The target was a hemerythrin-like domain-containing protein. Its site was a mostly helical surface, where a run of acidic side chains lay beside a patch of nonpolar and aromatic ones.

Target sequence: MAEVIWDNSLLIGVGLIDDQHKIWIDKFNKLASAVECRQGPYQISQTLSFLIDYTDLHFSTEEKHMAASSYHGLAAHKKKHDDLKDTLNELVRDYNEEGAYNALADHINNFLAKWLIDHIKQTDQKFGAFLREKKIEIKE

The binder was a nanobody, numbered sequentially along its chain, that started as: QLQLVESGGGLVQAGGSMRLSCAASGTIDGYFLGWHRQAPGKQRELVAKIGAIFTIYDDSVKGRFTISRDNTKNTVYLQMNSLKVEDTAVYYCAARDKRNPRKYYWGQGTQVTVSS

Folding the sequences together gives this model.
Amino acid sequence: MAEVIWDNSLLIGVGLIDDQHKIWIDKFNKLASAVECRQGPYQISQTLSFLIDYTDLHFSTEEKHMAASSYHGLAAHKKKHDDLKDTLNELVRDYNEEGAYNALADHINNFLAKWLIDHIKQTDQKFGAFLREKKIEIKE
Amino acid sequence: QLQLVESGGGLVQAGGSMRLSCAASGTIDGYFLGWHRQAPGKQRELVAKIGAIFTIYDDSVKGRFTISRDNTKNTVYLQMNSLKVEDTAVYYCAARDKRNPRKYYWGQGTQVTVSS
């Protein structure tokens, strides 16, 4: 079973974003649980949609603040965001159109959990470090 | 209009290996690419799919099949190892346009027959 357990190694040091990361992880864990427990198609599709909606909100928040702070890594960071969003939308289409339960489970177990952790630790933490270096605070 | 042409199918003994290729008529960068198969009397099913950052496999082929792509050759591959009689099917290459996801392109299919 793929599950992401929060610990402080995931902190980027920006309260708004750290809070969003916790919610994002919760949405992922709900999807992973729904798939592991073989909940019905409606429930699985709903939890997948909640994850997608929150991913959009979270990525938009980060990208807005990257633009406002003139973060030099915005373009590369946004590319990673766009690639994940494209992936999640394709998973929704595959699941809804073909009932691709095994493909969804495979993606959750083999890619999505790792991608999420790696993105926070390797990519989002760089933005956090940039904000600390420039002494920029994100208030909202 | 993206055209997809499969090759590499045929007859193989159980336990053997086979590599399918799918040549695309244009760049594949903007597509999700995959292989489906349809066994006699069964519905077509997803075998494997590859995007920019992910690969997924049906449980029945995981660990035995590997999907890959070469963007410079606009080609998608399916390496099939440890083949079983149950893998006998027509294999179809498929592509979904990321920017226009209602556009889904299919190849003509290639027969794979695994004998015991």

All structures and binding outcomes here came from computation, and none was measured. Each mutant was built on the best design so far, called the template.

Binder substitutions Phe32→Arg/Ile56→Met changed a CDR1 ring resting on target Asp86, Thr87 and Glu90, and a CDR2 side chain against target Ala103 and His107. In our computational screen, the pair was predicted to weaken binding greatly. No reliable complex emerged, and neither substitution could be blamed alone.

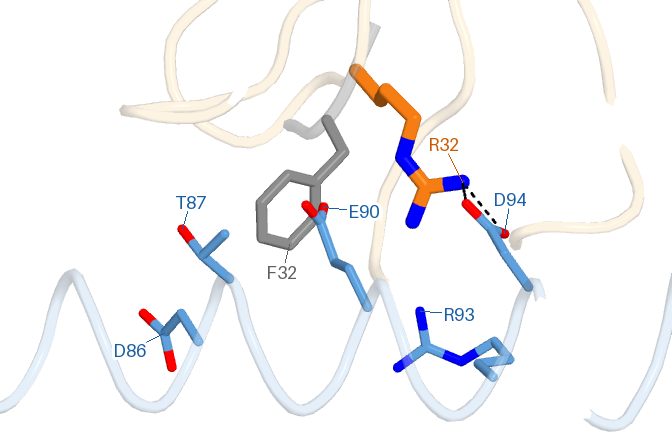
Phe32→Arg, with the old side chain gray, the new one orange, and target residues including Asp86, Thr87 and Glu90 blue. Dashes in these pictures mark polar contacts in a single prediction; the text goes by what most predictions agree on, which may be fewer bonds.

Phe32→Tyr/Ile56→Leu altered the same contacts more gently, adding a hydroxyl and moving a branch. The mutant was worth a look because, mild as it seemed, it sharply impaired predicted binding. It could not be placed with confidence, so the cause remained unclear.

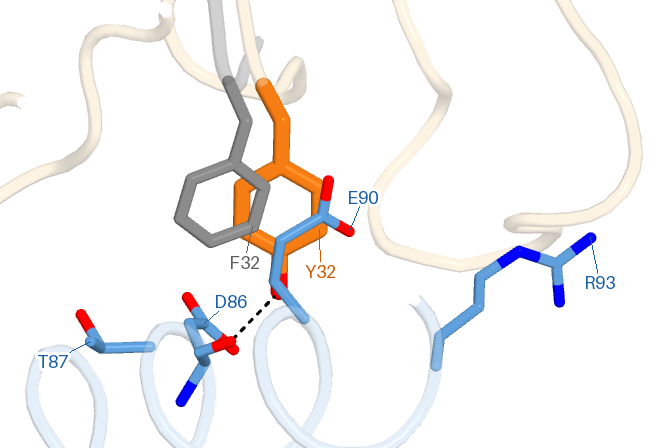
Phe32→Tyr beside target Asp86, Thr87, Glu90 and Arg93.

Tyr57→Lys/Pro101→Glu replaced a CDR2 residue whose backbone hydrogen-bonded to target Asp106 and a CDR3 proline lying against target Arg93. The substitutions severely compromised predicted affinity. No dependable pose resulted, though losing the rigid proline may have loosened CDR3.

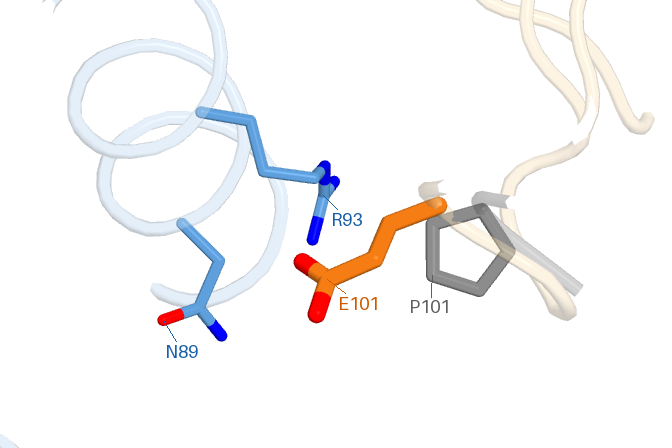
Pro101→Glu, laid onto the template's pose, near target Asn89 and Arg93.

Lys49→Arg/Pro101→His changed that proline and the CDR2 lysine salt-bridged to target Glu90 and Asp94. Relative to the template, the pair seemed to strongly disfavor modelled complex formation. The geometry was uncertain, but keeping the charge at binder position 49 was evidently insufficient in this pairing.

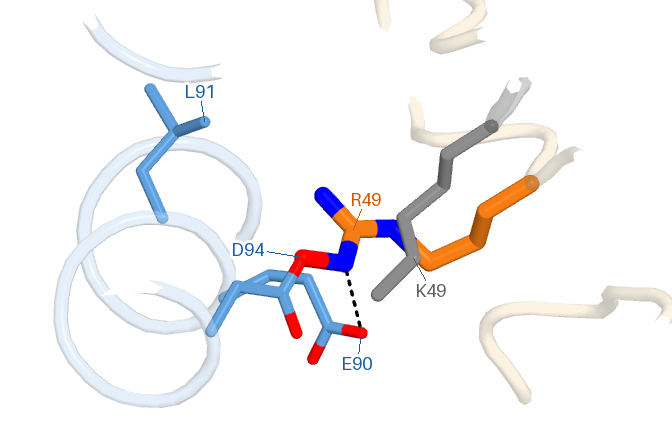
Lys49→Arg near target Glu90, Leu91 and Asp94.

Lys49→Asn/Arg96→Asp replaced the same lysine and a CDR3 arginine that paired with target Glu90, Asp94 and Glu97. When both were introduced into the template, predicted binding declined steeply. No trustworthy arrangement was found, plausibly because two positive charges had been removed and a negative one added opposite an acidic surface.

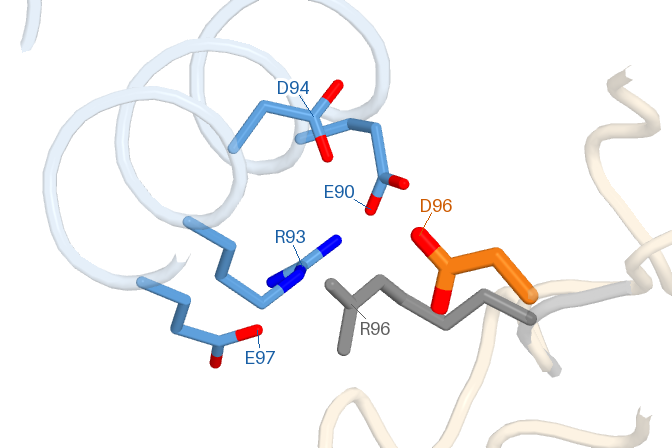
Arg96→Asp, laid onto the template's pose, with target Glu90, Arg93, Asp94 and Glu97.

Phe54→Asn/Arg96→Lys removed a CDR2 ring from target Thr87, His107 and Phe111 and shortened the cation facing the acids. The screen predicted much weaker binding. There were no reliable contacts to inspect, but lost aromatic packing or lysine's shorter reach could have contributed.

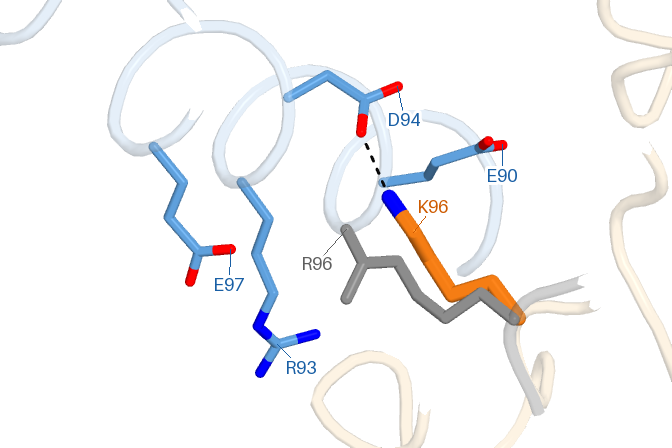
Arg96→Lys facing target Glu90, Arg93, Asp94 and Glu97.

Ile56→Pro changed only the residue touching target Ala103 and His107. It merited attention because it badly impaired predicted binding by itself. The complex was left uncertain; proline, which restricts the backbone and lacks an amide hydrogen, may have distorted CDR2.

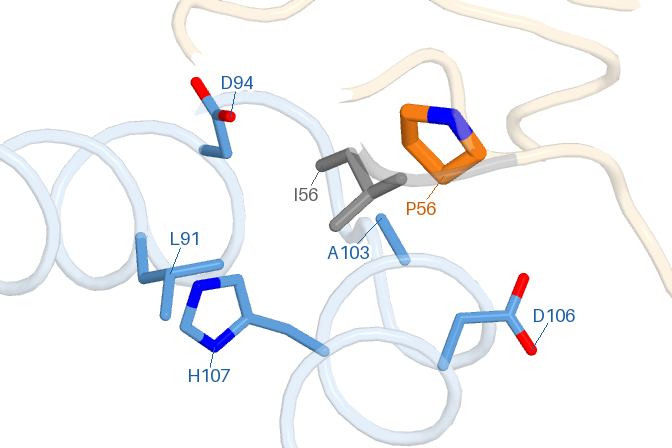
Ile56→Pro near target Ala103, Asp106 and His107.

Phe54→Tyr/Ile56→Leu changed the ring on target Thr87, His107 and Phe111 along with its neighbor on target Ala103 and His107. The substitutions boosted predicted affinity, and this mutant became the template. Tyr54 lay against target Thr87, Glu90, Leu91 and His107 and hydrogen-bonded to Asp94, while Leu56 met target Asp94 and Ala103. Binder Leu46, Asp59 and Lys98 reached target Glu98, Asn102 and Asp86, respectively, although binder His36 lost its hydrogen bond to Glu98. Adding a polar tip while retaining the ring may have helped, but the two substitutions were not tested separately.

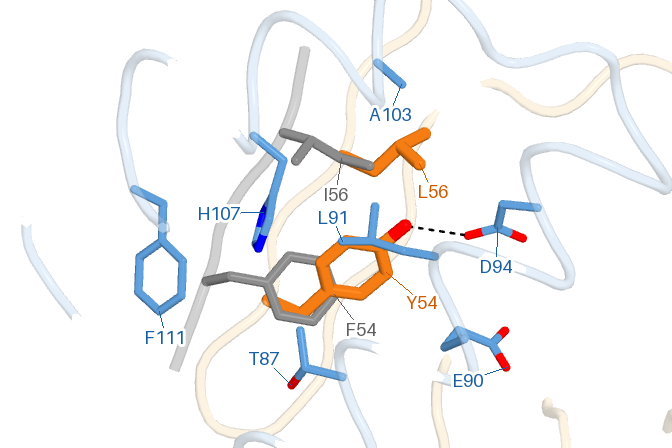
Phe54→Tyr/Ile56→Leu with target Thr87, Leu91, Asp94, Ala103 and His107.

Asp97→His changed a binder CDR3 residue that had no lasting contact with the target. Compared with the template, it appeared to favor modelled complex formation, and it was carried forward. His97 made no steady contact either, but binder Arg96 gained a salt bridge to target Asp94. Binder Tyr54 picked up target Phe111 while giving up Glu90 and its hydrogen bond to Asp94, and binder Leu56 traded target Asp94 for His107. The benefit was probably indirect, perhaps through loop shape or less negative charge near an acidic site.

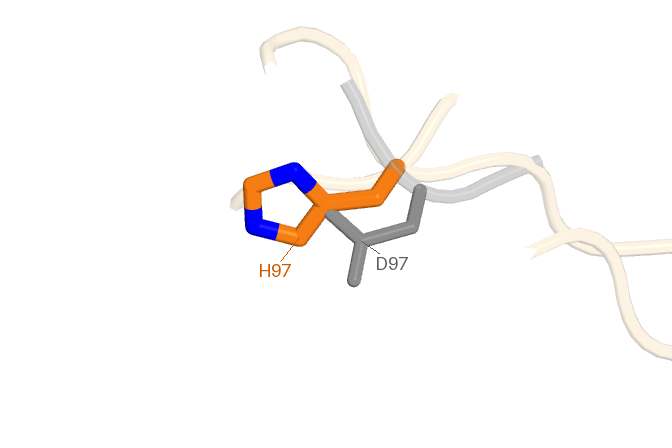
Asp97→His, with no target residue close enough to draw.

Phe32→Lys/Tyr54→Gln replaced two rings, one on target Asp86, Thr87 and Glu90, the other now on target Thr87, Leu91 and Phe111. With both substitutions in the template, predicted binding fell sharply. No convincing pose remained, possibly because flexible polar chains could not replace the broad aromatic surfaces.

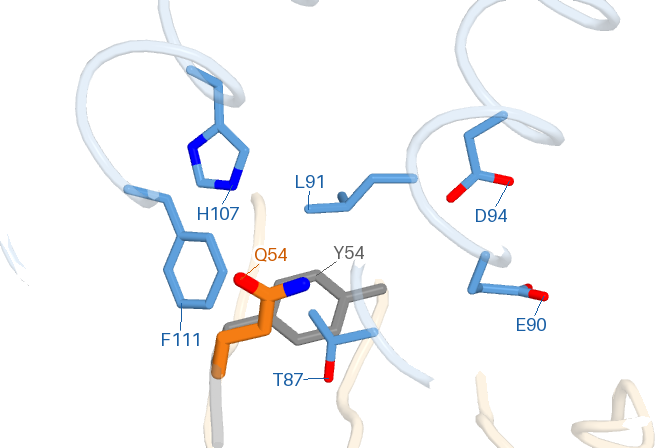
Tyr54→Gln, laid onto the template's pose, near target Thr87, Leu91 and Phe111.

Phe32→Thr/Ile53→Leu changed that CDR1 ring and a CDR2 isoleucine nestled among target Asp83, Leu84, Thr87 and Phe111. In the screen, the pair was predicted to weaken binding greatly. Thr32 hydrogen-bonded to target Glu90 but no longer covered Asp86 or Thr87, and Leu53 missed target Phe111. Binder Lys49 also lost its salt bridge to target Glu90. The new hydrogen bond apparently could not repay these losses.

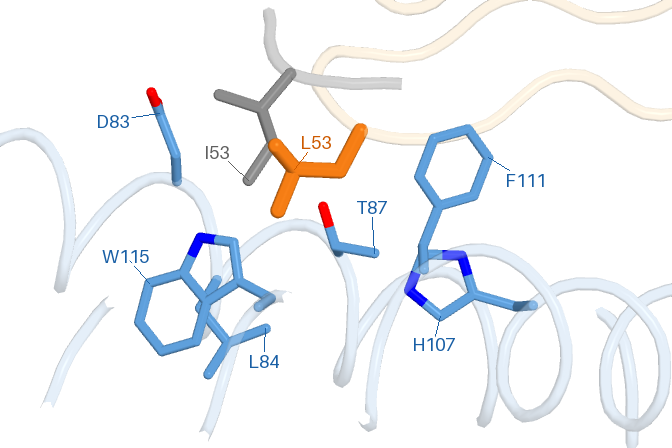
Ile53→Leu among target Asp83, Leu84, Thr87 and Phe111.

Arg96→Ser/Tyr104→Arg removed the arginine bridging target Glu90, Asp94 and Glu97 and put one where a CDR3 tyrosine had only grazed Glu97. The swap was instructive because it heavily impaired predicted binding despite preserving net charge. Its pose was unresolved, but the result suggested that the location of the charge mattered.

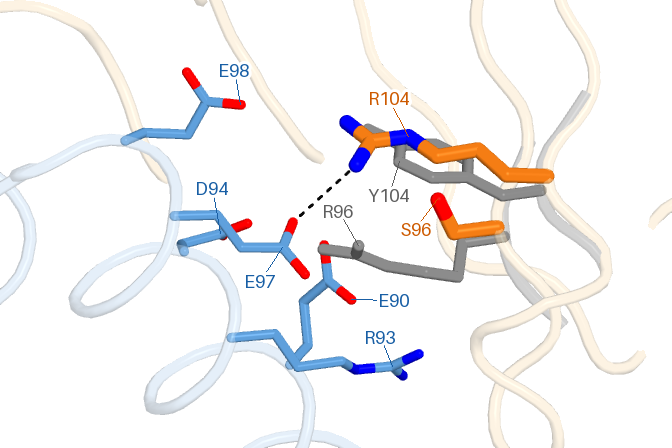
Arg96→Ser/Tyr104→Arg near target Glu90, Asp94, Glu97 and Glu98.

Tyr54→Ser/Lys98→Ser shortened the ring on target Thr87, Leu91 and Phe111 and a CDR3 lysine resting on target Asp86. The substitutions severely compromised computed affinity. Ser54 kept target Phe111 and hydrogen-bonded to His107 but lost Thr87 and Leu91, while Ser98 still touched target Asp86. Reduced packing and the lost positive charge were both plausible costs.

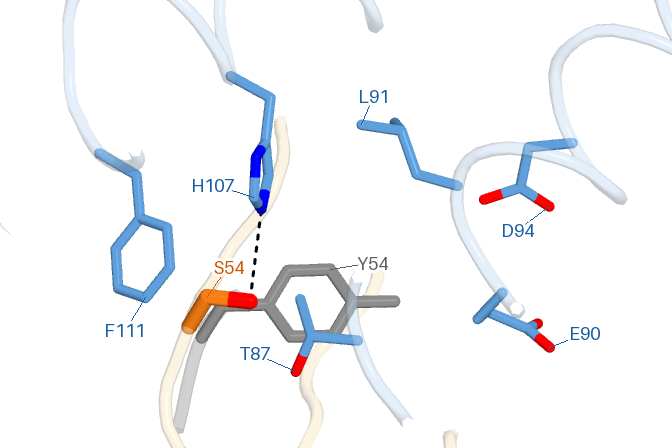
Tyr54→Ser with target Thr87, Leu91, His107 and Phe111.

Leu56→Ile/Lys98→Ala restored isoleucine where leucine met target Leu104 and His107, and trimmed the lysine on target Asp86. Relative to the template, the pair seemed to disfavor modelled complex formation, though less drastically than the preceding mutant. Ile56 only brushed target Asp94 and Ala103, Ala98 retained target Asp86, and binder Tyr54 lost target Leu91. Looser CDR2 packing or the missing charge may have been responsible.

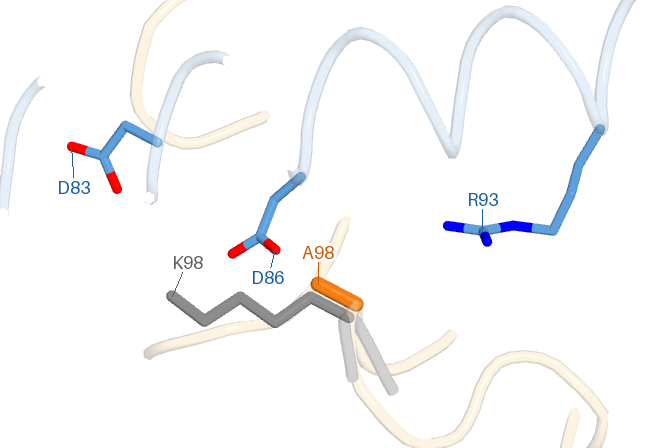
Lys98→Ala near target Asp83, Asp86 and Arg93.

Tyr54→Phe/Arg96→Glu took the hydroxyl from the ring on target Thr87, Leu91 and Phe111 and reversed the charge facing target Glu90, Asp94 and Glu97. When the pair entered the template, predicted binding dropped steeply. No credible complex was obtained. Repulsion between acids seemed the likelier cause, although it was not isolated.

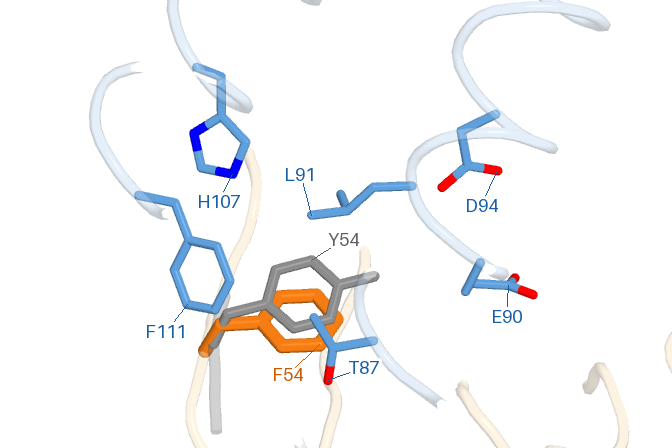
Tyr54→Phe, laid onto the template's pose, with target Thr87, Leu91 and Phe111.

Ile53→Ser put a small polar residue where isoleucine touched target Asp83, Leu84, Thr87 and Phe111. Our screen predicted far weaker binding. Ser53 hydrogen-bonded to target Thr87 and kept Phe111 but lost Asp83 and Leu84, and binder Phe32 and Tyr54 slipped off target Thr87 and Phe111, respectively. Isoleucine's nonpolar bulk probably both filled this spot and positioned its neighbors.

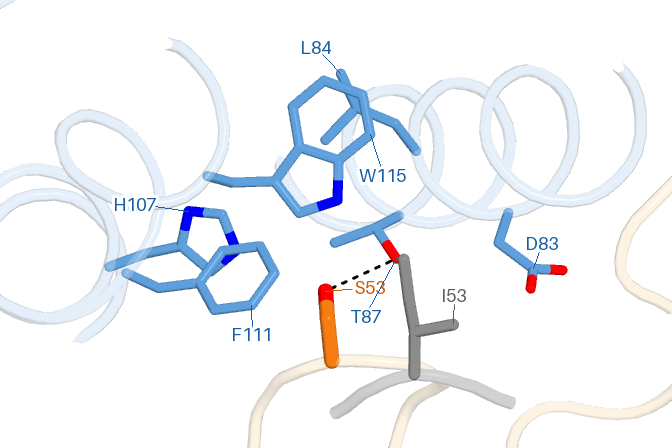
Ile53→Ser among target Asp83, Leu84, Thr87 and Phe111.

Ile53→Arg/Arg96→Asn placed a charge in that same partly nonpolar spot and removed the arginine paired with the target's acids. The mutant was notable for greatly impairing predicted binding. It had no reliable pose; crowding at binder position 53 and lost salt bridges at 96 were both possible reasons.

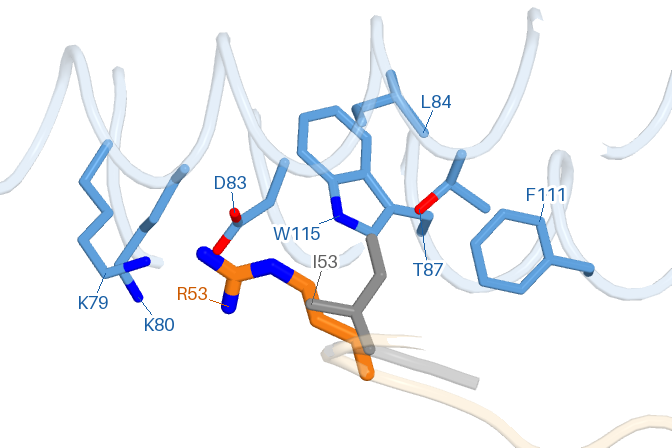
Ile53→Arg, laid onto the template's pose, near target Lys80, Asp83, Leu84 and Phe111.

Tyr54→Arg exchanged the ring on target Thr87, Leu91 and Phe111 for a long cation. The substitution severely compromised predicted affinity. Arg54 formed salt bridges with target Glu90 and Asp94 and a hydrogen bond to His107, yet lost Leu91 and Phe111. Binder Lys49 also stopped packing against target Asp94. The arginine may have sacrificed nonpolar contact to compete for acids that already had partners.

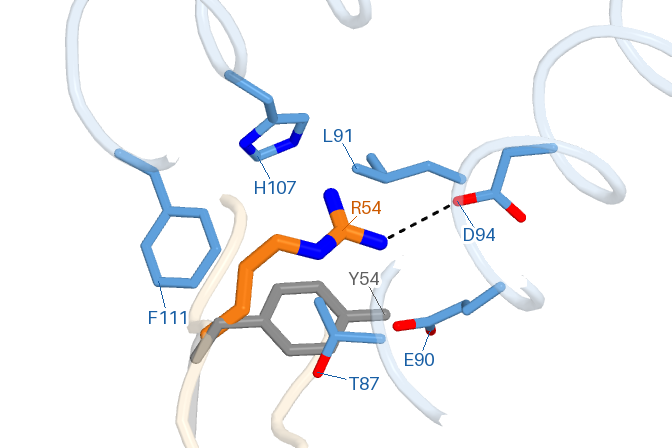
Tyr54→Arg with target Glu90, Leu91, Asp94, His107 and Phe111.

The best design overall carried Phe54→Tyr/Ile56→Leu/Asp97→His. It had a confidently modelled interface and was predicted to bind far better than the starting nanobody.

Final sequence: QLQLVESGGGLVQAGGSMRLSCAASGTIDGYFLGWHRQAPGKQRELVAKIGAIYTLYDDSVKGRFTISRDNTKNTVYLQMNSLKVEDTAVYYCAARHKRNPRKYYWGQGTQVTVSS

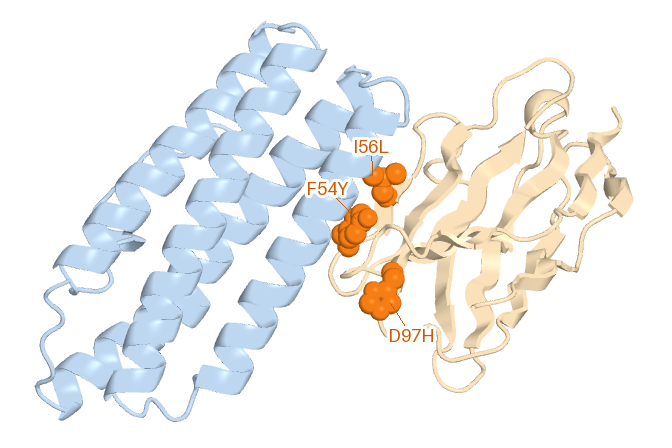
The final complex, with the target pale blue, the binder pale orange, and side chains that differ from the start as orange spheres.

Taken together, the predictions favored a binder that covered the target's nonpolar patch with CDR2 and met its acids with well-placed cations. The packing came from Ile53 on target Leu84 and Phe111, an aromatic Tyr54 on target Thr87, Leu91 and Phe111, and an aliphatic Leu56 on target Leu104 and His107, with the CDR1 ring of Phe32 alongside. Binder Lys49 and Arg96 paired with target Glu90 and Asp94, Arg96 also reached target Glu97, and binder Arg99 paired with target Asp82 and Asp86. Away from direct contact, histidine was preferred to aspartate at binder position 97.

The clearest things to avoid in the binder were serine at 53, arginine at 54 and proline at 56. Replacing Phe32, Lys49, Arg96, Lys98 or Pro101 was also disfavored, though only ever tested alongside another substitution. New hydrogen bonds or salt bridges did not rescue predicted binding when they came at the expense of nonpolar packing.